Client: My starting design is a 91-residue minibinder: MEEKIYDFDGFLIRVKDGKIVSVSPPGKTTTSFKELVDFILEIAKENGIKDFYDRKKGFEKLKELGFKDPAQQKAFHRNFVKIYKAIKENQ

Its target is a UrcA family protein from Sphingomonadales: MSAIFTIALLSATSSVADADSMRMAYNNCLVDFTIEQLDAKTKRSVFAKSAREACASQRDAMAAAIKKDELEFGSTEQEATDYANEETENVVFAFIDGYADYMSSNTRPVREE

Modelled complex:
């Protein structure tokens, strides 16, 4: 008597990018950038400008994910764009706002998991 | 002009046409710009502004503070961060 039970592999992986995953990628890219700039002793005023331009690929991915969500919830094109851009600006502003403290305390931001 | 006041875990939240127009701690109102600034700074001190810069963490923090309606969370979060950033840029 032989019973062979095949265990079905349930593939539940999703490759669909979502806003939180894209935000985390942008944040972690900015962590790396900020550490590089702190190590180089870049002035805060220079950092603030360059940080807004850094990690553009991840910023655009985050904005696109947020915009998609907003359009699905009934926002207009302009409303969705404005909100998505504001949210990406919040991510980078956290690093700009904290830069002087990292420098003066000789500490560094940490990547999210 | 139709306004509704919500009590979320001790906060008085004024809503007009589905938008949060003010959030007050118990016994306070946000009737002037100075009062609004003081309220924003108090919330930031008590709850950590870093969590509010991140939209997901900001929404989770607002839910903990008693903002259970997602539309109210979004409206409050958006205005809170915008005002706080303006305060920081003028210091």
């Amino acid at each position: 008597m032989s019973a062979i039970f095949t265990i079905a592999l349930l593939s539940a992986t999703s490759s669909v990018a979502d806003a939180d995953s894209m935000r985390m990628a942008y944040n972690n890219c900015l962590v790396d950038f900020t550490i590089e700039q702190l190590d180089a002793k870049t002035k805060r005023s220079v950092f603030a400008k360059s940080a807004r331009e850094a990690c553009a690929s991840q910023r655009d991915a985050m904005a696109a994910a947020i915009k998609k969500d907003e359009l699905e919830f009934g926002s207009t094109e302009q409303e969705a764009t404005d909100y998505a851009n504001e949210e990406t600006e919040n991510v980078v502003f956290a690093f700009i706002d904290g830069y002087a403290d990292y420098m003066s305390s000789n500490t560094r931001p940490v990547r999210e998991e | 002009m139709e306004e509704k006041i919500y009590d979320f875990d001790g906060f008085l939240i004024r809503v007009k046409d589905g938008k949060i127009v003010s959030v007050s701690p118990p016994g306070k109102t946000t009737t002037s710009f100075k009062e609004l600034v003081d309220f924003i700074l108090e919330i930031a001190k008590e709850n950590g502004i870093k969590d509010f810069y991140d939209r997901k963490k900001g929404f989770e923090k607002l839910k903990e503070l008693g903002f259970k309606d997602p539309a109210q969370q979004k409206a409050f979060h958006r205005n809170f961060v915008k005002i706080y950033k303006a305060i920081k840029e003028n210091q």

How does the binder sit?

Consultant: Every structure and outcome here is a computed prediction, not an experimental measurement. The binder lies against a helical, largely acidic surface. Its Tyr53, in helix 2, rests on target Phe93 and Ala94 and hydrogen-bonds to Asp97. Binder Asp54 and Lys56 form salt bridges with target Arg23 and Asp20 respectively, while binder Arg55 leans on target Ile66 and Glu87.

Binder helix 4 supplies the rest. Its Lys74 pairs with target Glu70, its Arg78 and Lys82 pair with target Glu86, and Lys74 and Arg78 also lie against target Tyr83. Further along, its Val81 and Lys85 meet target Asn90. Its Lys85, Lys88 and Glu89 gather around target Phe93, with Lys88 also bridging to target Asp97.

Client: What happens with alanine in place of Gly58 and glutamate in place of Asn79 in the binder?

Consultant: The pair is predicted to be beneficial, and this candidate becomes the reference, the design that replacements are made on and judged against. Neither position holds a target contact before or after. Alanine may steady helix 3, since it favors helices more than glycine does, but neither replacement can be credited alone.

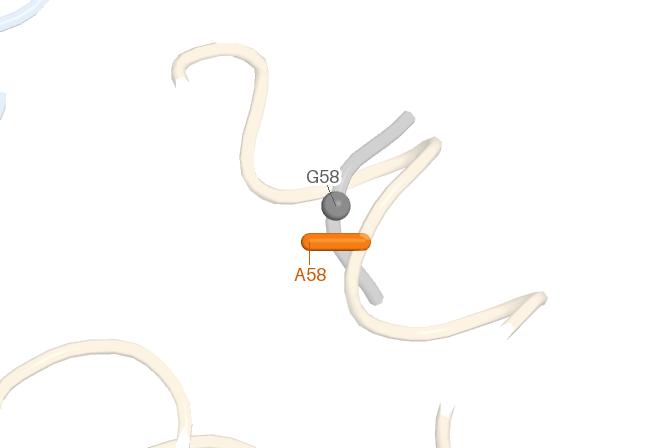
Alanine in place of Gly58, with old side chains gray, new ones orange and target residues blue in close-ups, though none is near enough to appear here. These views use one predicted model apiece and draw its polar contacts as dashes; the text follows the consensus of the predictions, so the two can differ.

Client: And methionine in place of Lys85, with serine in place of Lys88?

Consultant: Predicted binding is much weaker. In the reference, Lys85 hydrogen-bonds to target Asn90 and lies on Phe93, while Lys88 pairs with target Asp97. The candidate has no reliable placement, perhaps because it sheds positive charge facing an acidic surface.

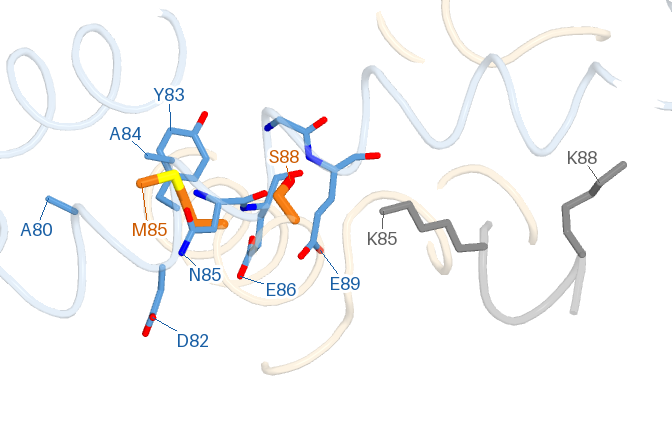
Methionine in place of Lys85 and serine in place of Lys88, overlaid on the reference pose, with target residues including Tyr83, Glu86 and Glu89.

Client: What about methionine in place of Val81?

Consultant: This is predicted to be strongly beneficial, and it is carried into the new reference. Valine only grazes target Asn90, whereas methionine packs against it. Binder Tyr84 also gains contact with target Phe93, and binder Lys85 with target Glu89. The longer, flexible side chain plausibly fills a gap and helps seat helix 4.

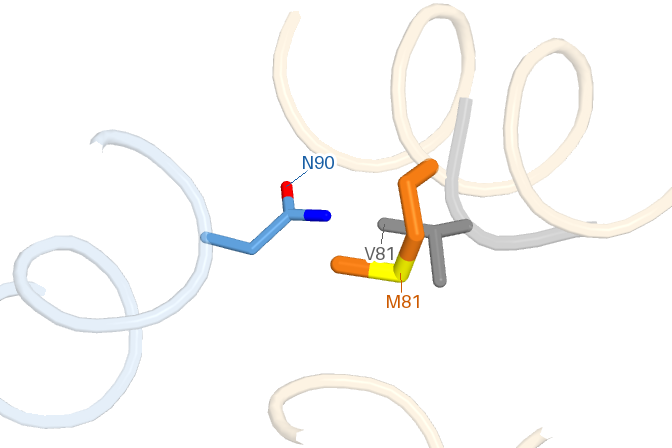
Methionine in place of Val81, beside target Asn90.

Client: How does glutamine in place of Arg78 fare?

Consultant: It is predicted to be highly deleterious. Arginine lies on target Tyr83 and pairs with Glu86, but glutamine merely brushes target Phe73. Binder Arg55 also loses its hydrogen bond to target Tyr83, and binder Tyr84 its hold on target Phe93 and Asp97. Arginine's reach and charge probably both matter.

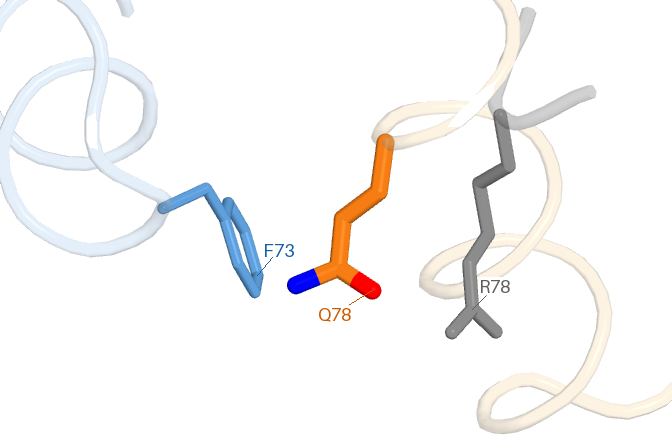
Glutamine in place of Arg78, near target Phe73, with the old binder overlaid on the new pose.

Client: Suppose the binder has tryptophan in place of both Arg78 and Glu89?

Consultant: Predicted binding is far weaker. The replacements remove salt bridges to target Glu86 and Arg52 respectively, and no dependable pose emerges. Bulky rings apparently cannot stand in for these charged side chains, even beside aromatic target Tyr83 and Phe93.

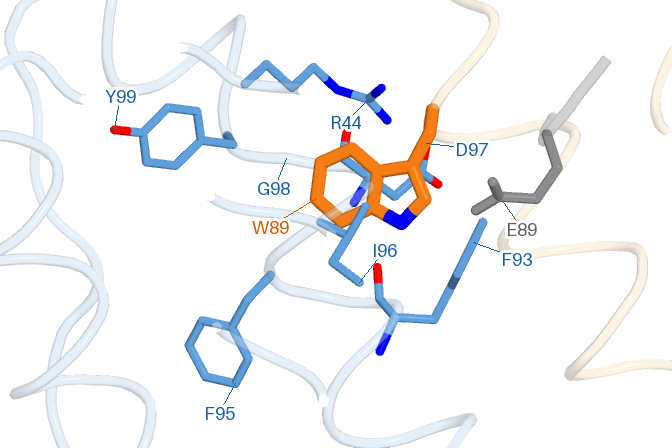
Tryptophan in place of binder Glu89, overlaid on the reference pose, with target residues including Phe93, Ile96 and Asp97.

Client: What of tryptophan in place of Arg55 and threonine in place of Lys88?

Consultant: Together they are predicted to be severely deleterious. Arg55 fits against target Ile66, Tyr83 and Glu87, and Lys88 spans target Phe93 and Asp97. The candidate's position is uncertain, but a rigid ring and a short side chain seem poor substitutes for long, positive ones.

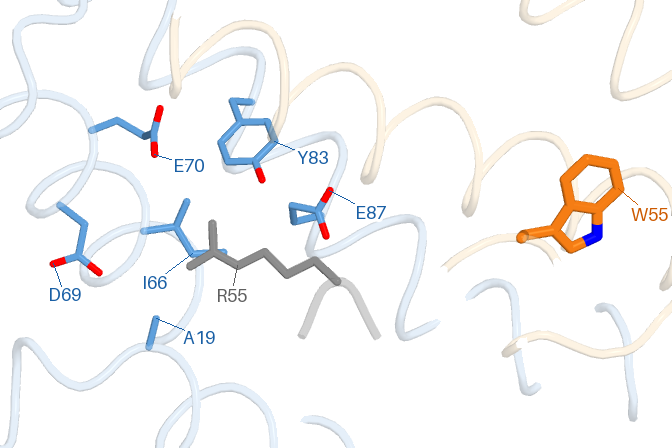
Tryptophan in place of Arg55, overlaid on the reference pose near target Ile66, Tyr83 and Glu87.

Client: And arginine in place of Tyr53, with valine in place of Asp54?

Consultant: That candidate has much weaker predicted binding. It gives up the ring lying on target Phe93, Ala94 and Asp97, along with the salt bridge to target Arg23, and cannot be placed with confidence. Valine would ease repulsion from target Asp20, but any such gain appears outweighed.

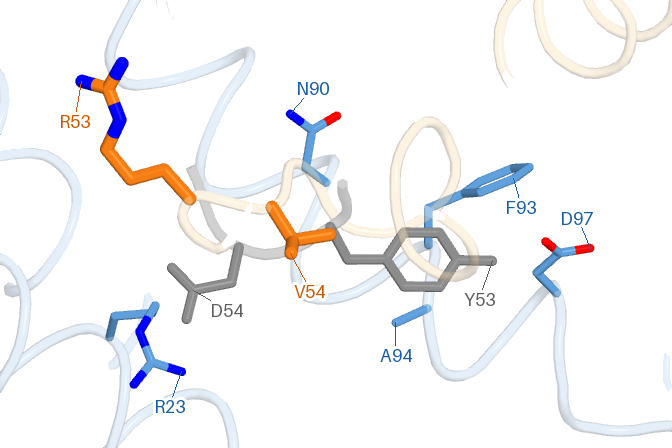
Arginine in place of Tyr53 and valine in place of Asp54, overlaid on the reference pose near target Arg23, Phe93 and Asp97.

Client: How about leucine in place of Tyr53 and glutamine in place of binder Glu89?

Consultant: These are predicted to be strongly deleterious. Leucine keeps only target Ala94 and has no hydroxyl to offer Asp97. Glutamine loses glutamate's contacts with target Arg52 and Phe93. Elsewhere, binder Lys56 gains a salt bridge to target Asp20, but binder Arg55 comes off target Ile66. Poorer coverage of Phe93 may contribute to the loss.

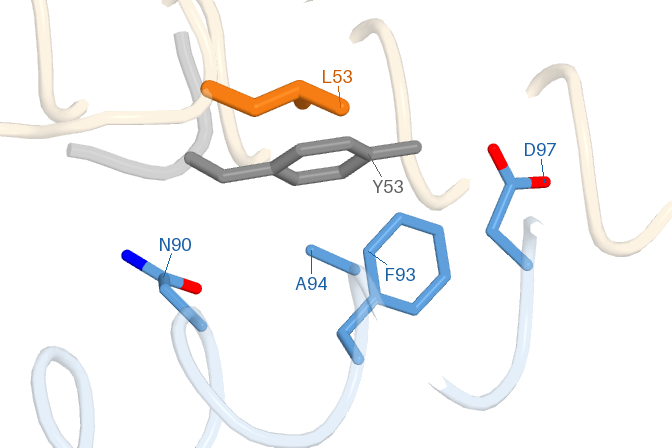
Leucine in place of Tyr53, with target Asn90, Phe93, Ala94 and Asp97.

Client: What comes of lysine in place of Arg78 and arginine in place of Met81?

Consultant: Predicted binding becomes far weaker. The original residues pack against target Tyr83 and Asn90 respectively, while the candidate finds no trustworthy pose. Lysine keeps the charge but lacks arginine's flat end group, and position 81 may tolerate charge poorly. Either could be responsible.

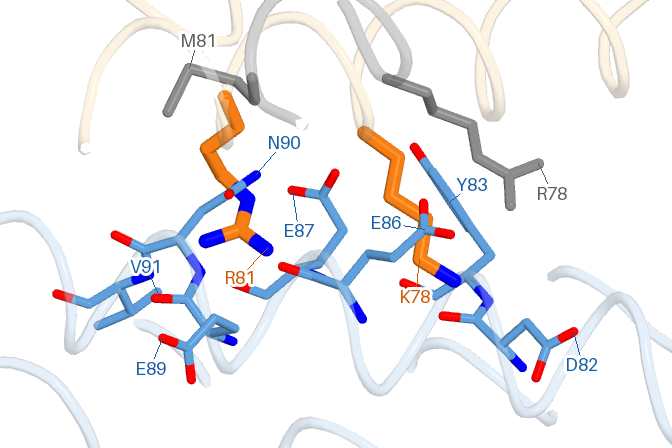
Lysine in place of Arg78 and arginine in place of Met81, overlaid on the reference pose near target Tyr83, Glu86 and Asn90.

Client: And arginine in place of Lys74, with isoleucine in place of Met81?

Consultant: The combination is predicted to be highly deleterious. Arginine preserves lysine's contacts with target Glu70 and Tyr83. Isoleucine, however, scarcely reaches target Asn90, and binder Tyr84 loses its packing on target Phe93 and its hydrogen bond to Asp97. Suspicion falls on isoleucine, which branches near the backbone as valine does, though its effect is not isolated.

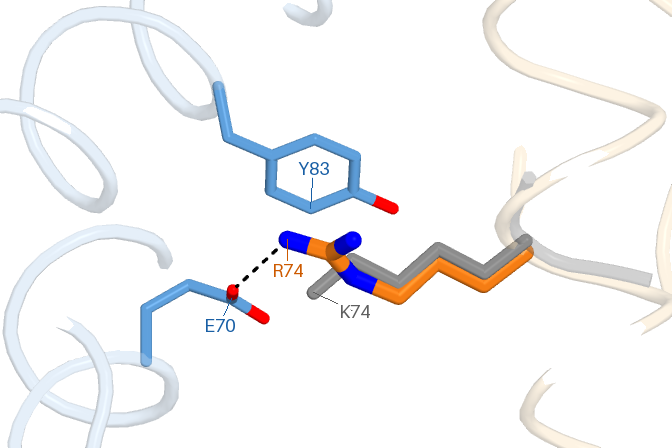
Arginine in place of Lys74, with target Glu70 and Tyr83.

Client: What does tyrosine in place of Phe59 do?

Consultant: It is predicted to be neutral, so the reference keeps phenylalanine. The added hydroxyl turns a glancing contact with target Tyr83 into a hydrogen bond, while binder Tyr53 stops packing against target Asp97. These changes may offset each other.

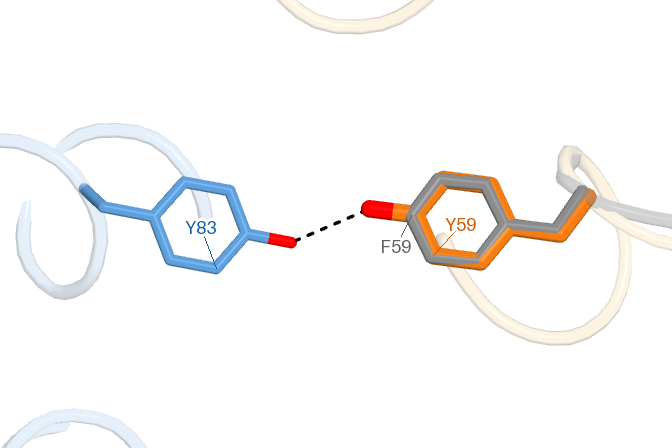
Tyrosine in place of Phe59, beside target Tyr83.

Client: What about isoleucine in place of Lys74 and histidine in place of Met81?

Consultant: Much weaker binding is predicted. Isoleucine cannot reproduce lysine's salt bridge to target Glu70, and histidine may fit target Asn90 less well than flexible methionine. The pose is too uncertain to show new contacts.

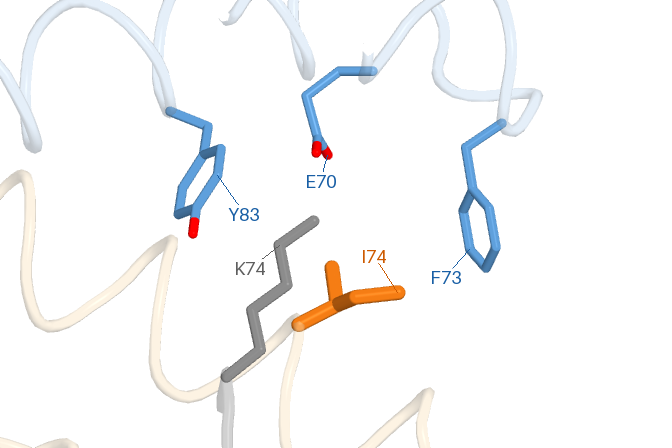
Isoleucine in place of Lys74, overlaid on the reference pose near target Glu70, Phe73 and Tyr83.

Client: And histidine in place of Tyr53, with phenylalanine in place of Arg78?

Consultant: This pair is predicted to be severely deleterious. The binder shifts, and neither new ring keeps a steady contact, whereas the old residues hold the patches around target Phe93 and Tyr83. Simply having aromatic rings at both positions seems insufficient.

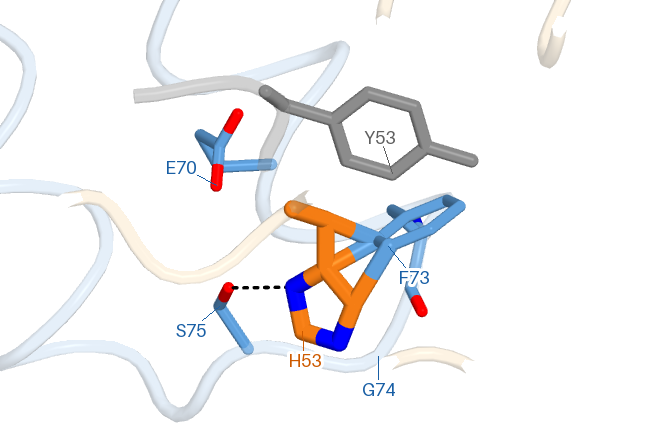
Histidine in place of Tyr53, near target Glu70, Phe73, Gly74 and Ser75, with the old binder overlaid on the new pose.

Client: How does glutamate in place of His77 turn out?

Consultant: Predicted binding is far weaker. Histidine only skims target Glu87 and Asn90, yet with glutamate the binder has no convincing placement. A likely cause is repulsion between the new negative charge and target Glu87.

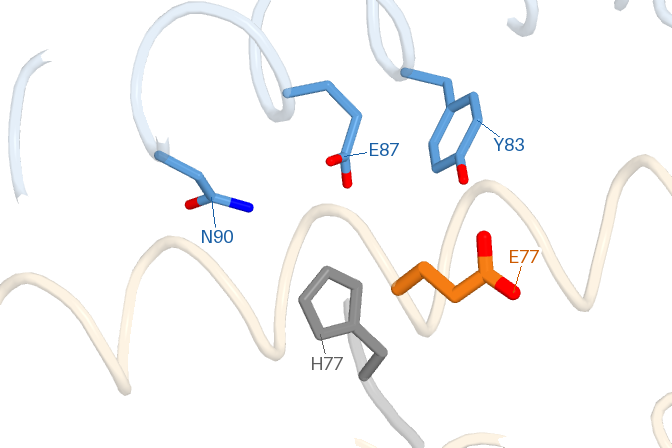
Glutamate in place of His77, overlaid on the reference pose near target Tyr83, Glu87 and Asn90.

Client: And phenylalanine in place of Ile5?

Consultant: Predicted binding is essentially unchanged, and the reference stays. Neither side chain at this strand position engages the target. Binder Lys85 gains a salt bridge to target Glu89 and binder Tyr53 loses packing against target Asp97, shifts that no direct contact explains.

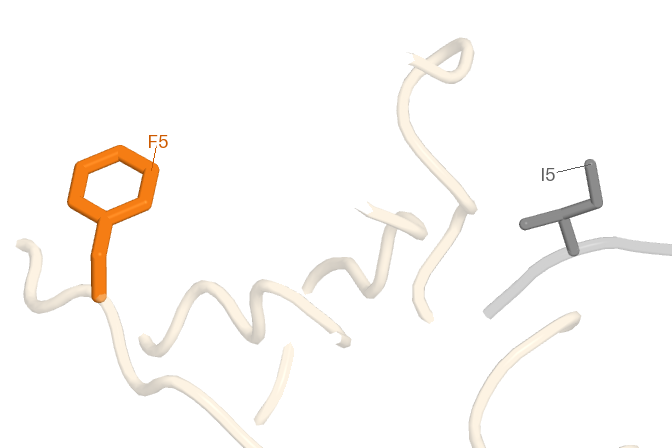
Phenylalanine in place of Ile5, with the old binder overlaid on the new pose and no target residue close enough to draw.

Client: What follows from serine in place of Tyr53 and lysine in place of Met81?

Consultant: They are predicted to be strongly deleterious, leaving no reliable pose. Serine is probably too small to cover target Phe93 and Ala94 as tyrosine does, and lysine brings a charge where methionine nestles against target Asn90. Their shares cannot be separated.

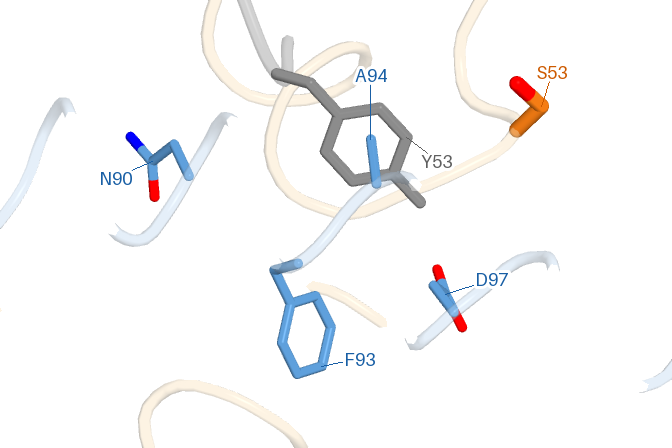
Serine in place of Tyr53, overlaid on the reference pose near target Phe93, Ala94 and Asp97.

Client: What about glutamine in place of Tyr53?

Consultant: This replacement alone makes predicted binding much weaker. Glutamine retains contact with target Ala94 and the hydrogen bond to Asp97, but loses Phe93. The pose moves, and binder Asp54 and Arg55 no longer pack against target Arg23 and Ile66 respectively. This suggests that tyrosine's ring matters beyond its hydrogen bond.

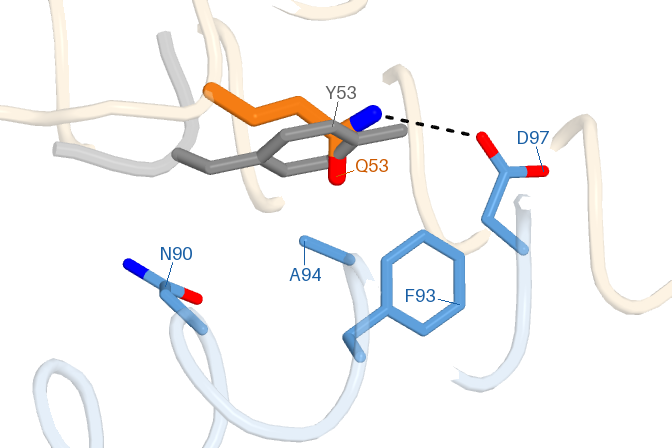
Glutamine in place of Tyr53, with target Asn90, Phe93, Ala94 and Asp97.

Client: And valine in place of Arg78?

Consultant: It is predicted to be highly deleterious. Short, uncharged valine cannot form arginine's salt bridge with target Glu86 and probably falls short of target Tyr83. The candidate's placement remains unresolved.

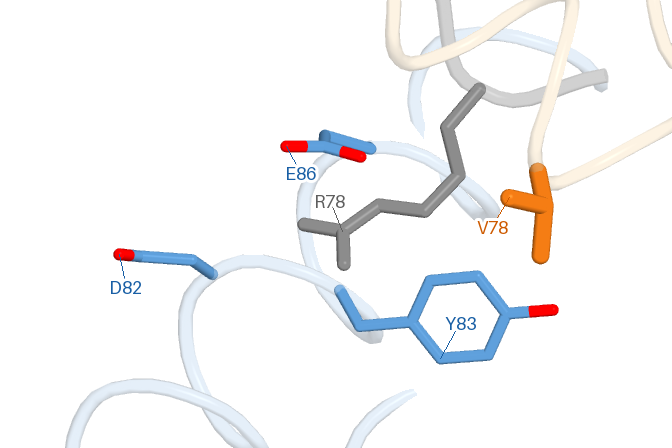
Valine in place of Arg78, overlaid on the reference pose near target Asp82, Tyr83 and Glu86.

Client: Which design is best overall?

Consultant: The one with alanine in place of Gly58, glutamate in place of Asn79 and methionine in place of Val81. Its predicted binding is far stronger than the starting design's, and its interface is modelled with confidence.

Its sequence is: MEEKIYDFDGFLIRVKDGKIVSVSPPGKTTTSFKELVDFILEIAKENGIKDFYDRKKAFEKLKELGFKDPAQQKAFHREFMKIYKAIKENQ

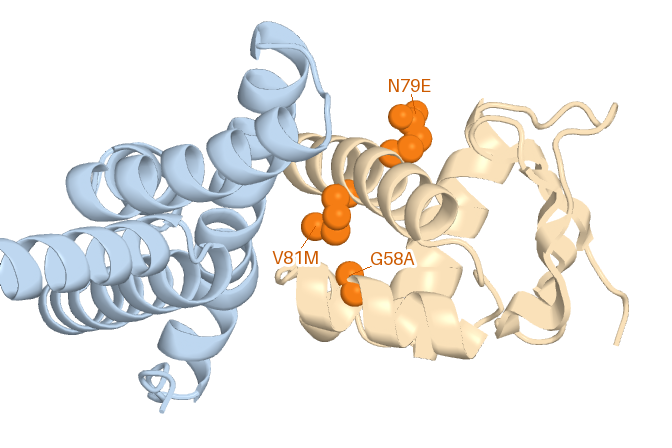
The whole final complex, with the target pale blue, the binder pale orange, and binder Ala58, Glu79 and Met81 as orange spheres.

Client: So what does this target want from a binder?

Consultant: The predictions favor side chains that both pack against the target's exposed aromatic rings and make polar contacts nearby. The clearest cases are binder Tyr53, with a ring for target Phe93 and a hydroxyl for Asp97, and binder Arg78, with length for target Tyr83 and charge for Glu86. Between those patches, binder position 81 does best with flexible, uncharged methionine against target Asn90, accompanied by binder Tyr84 settling onto target Phe93.

Binder Arg55 and Lys74 add cover for target Tyr83, binder Lys85, Lys88 and Glu89 surround target Phe93, and binder Asp54 pairs with target Arg23. The predictions favor keeping these, although the evidence comes only from paired replacements. They argue against giving up tyrosine at binder position 53, shortening or neutralizing position 78, using valine or probably isoleucine at 81, and putting a negative charge at 77, next to the target's acidic helix.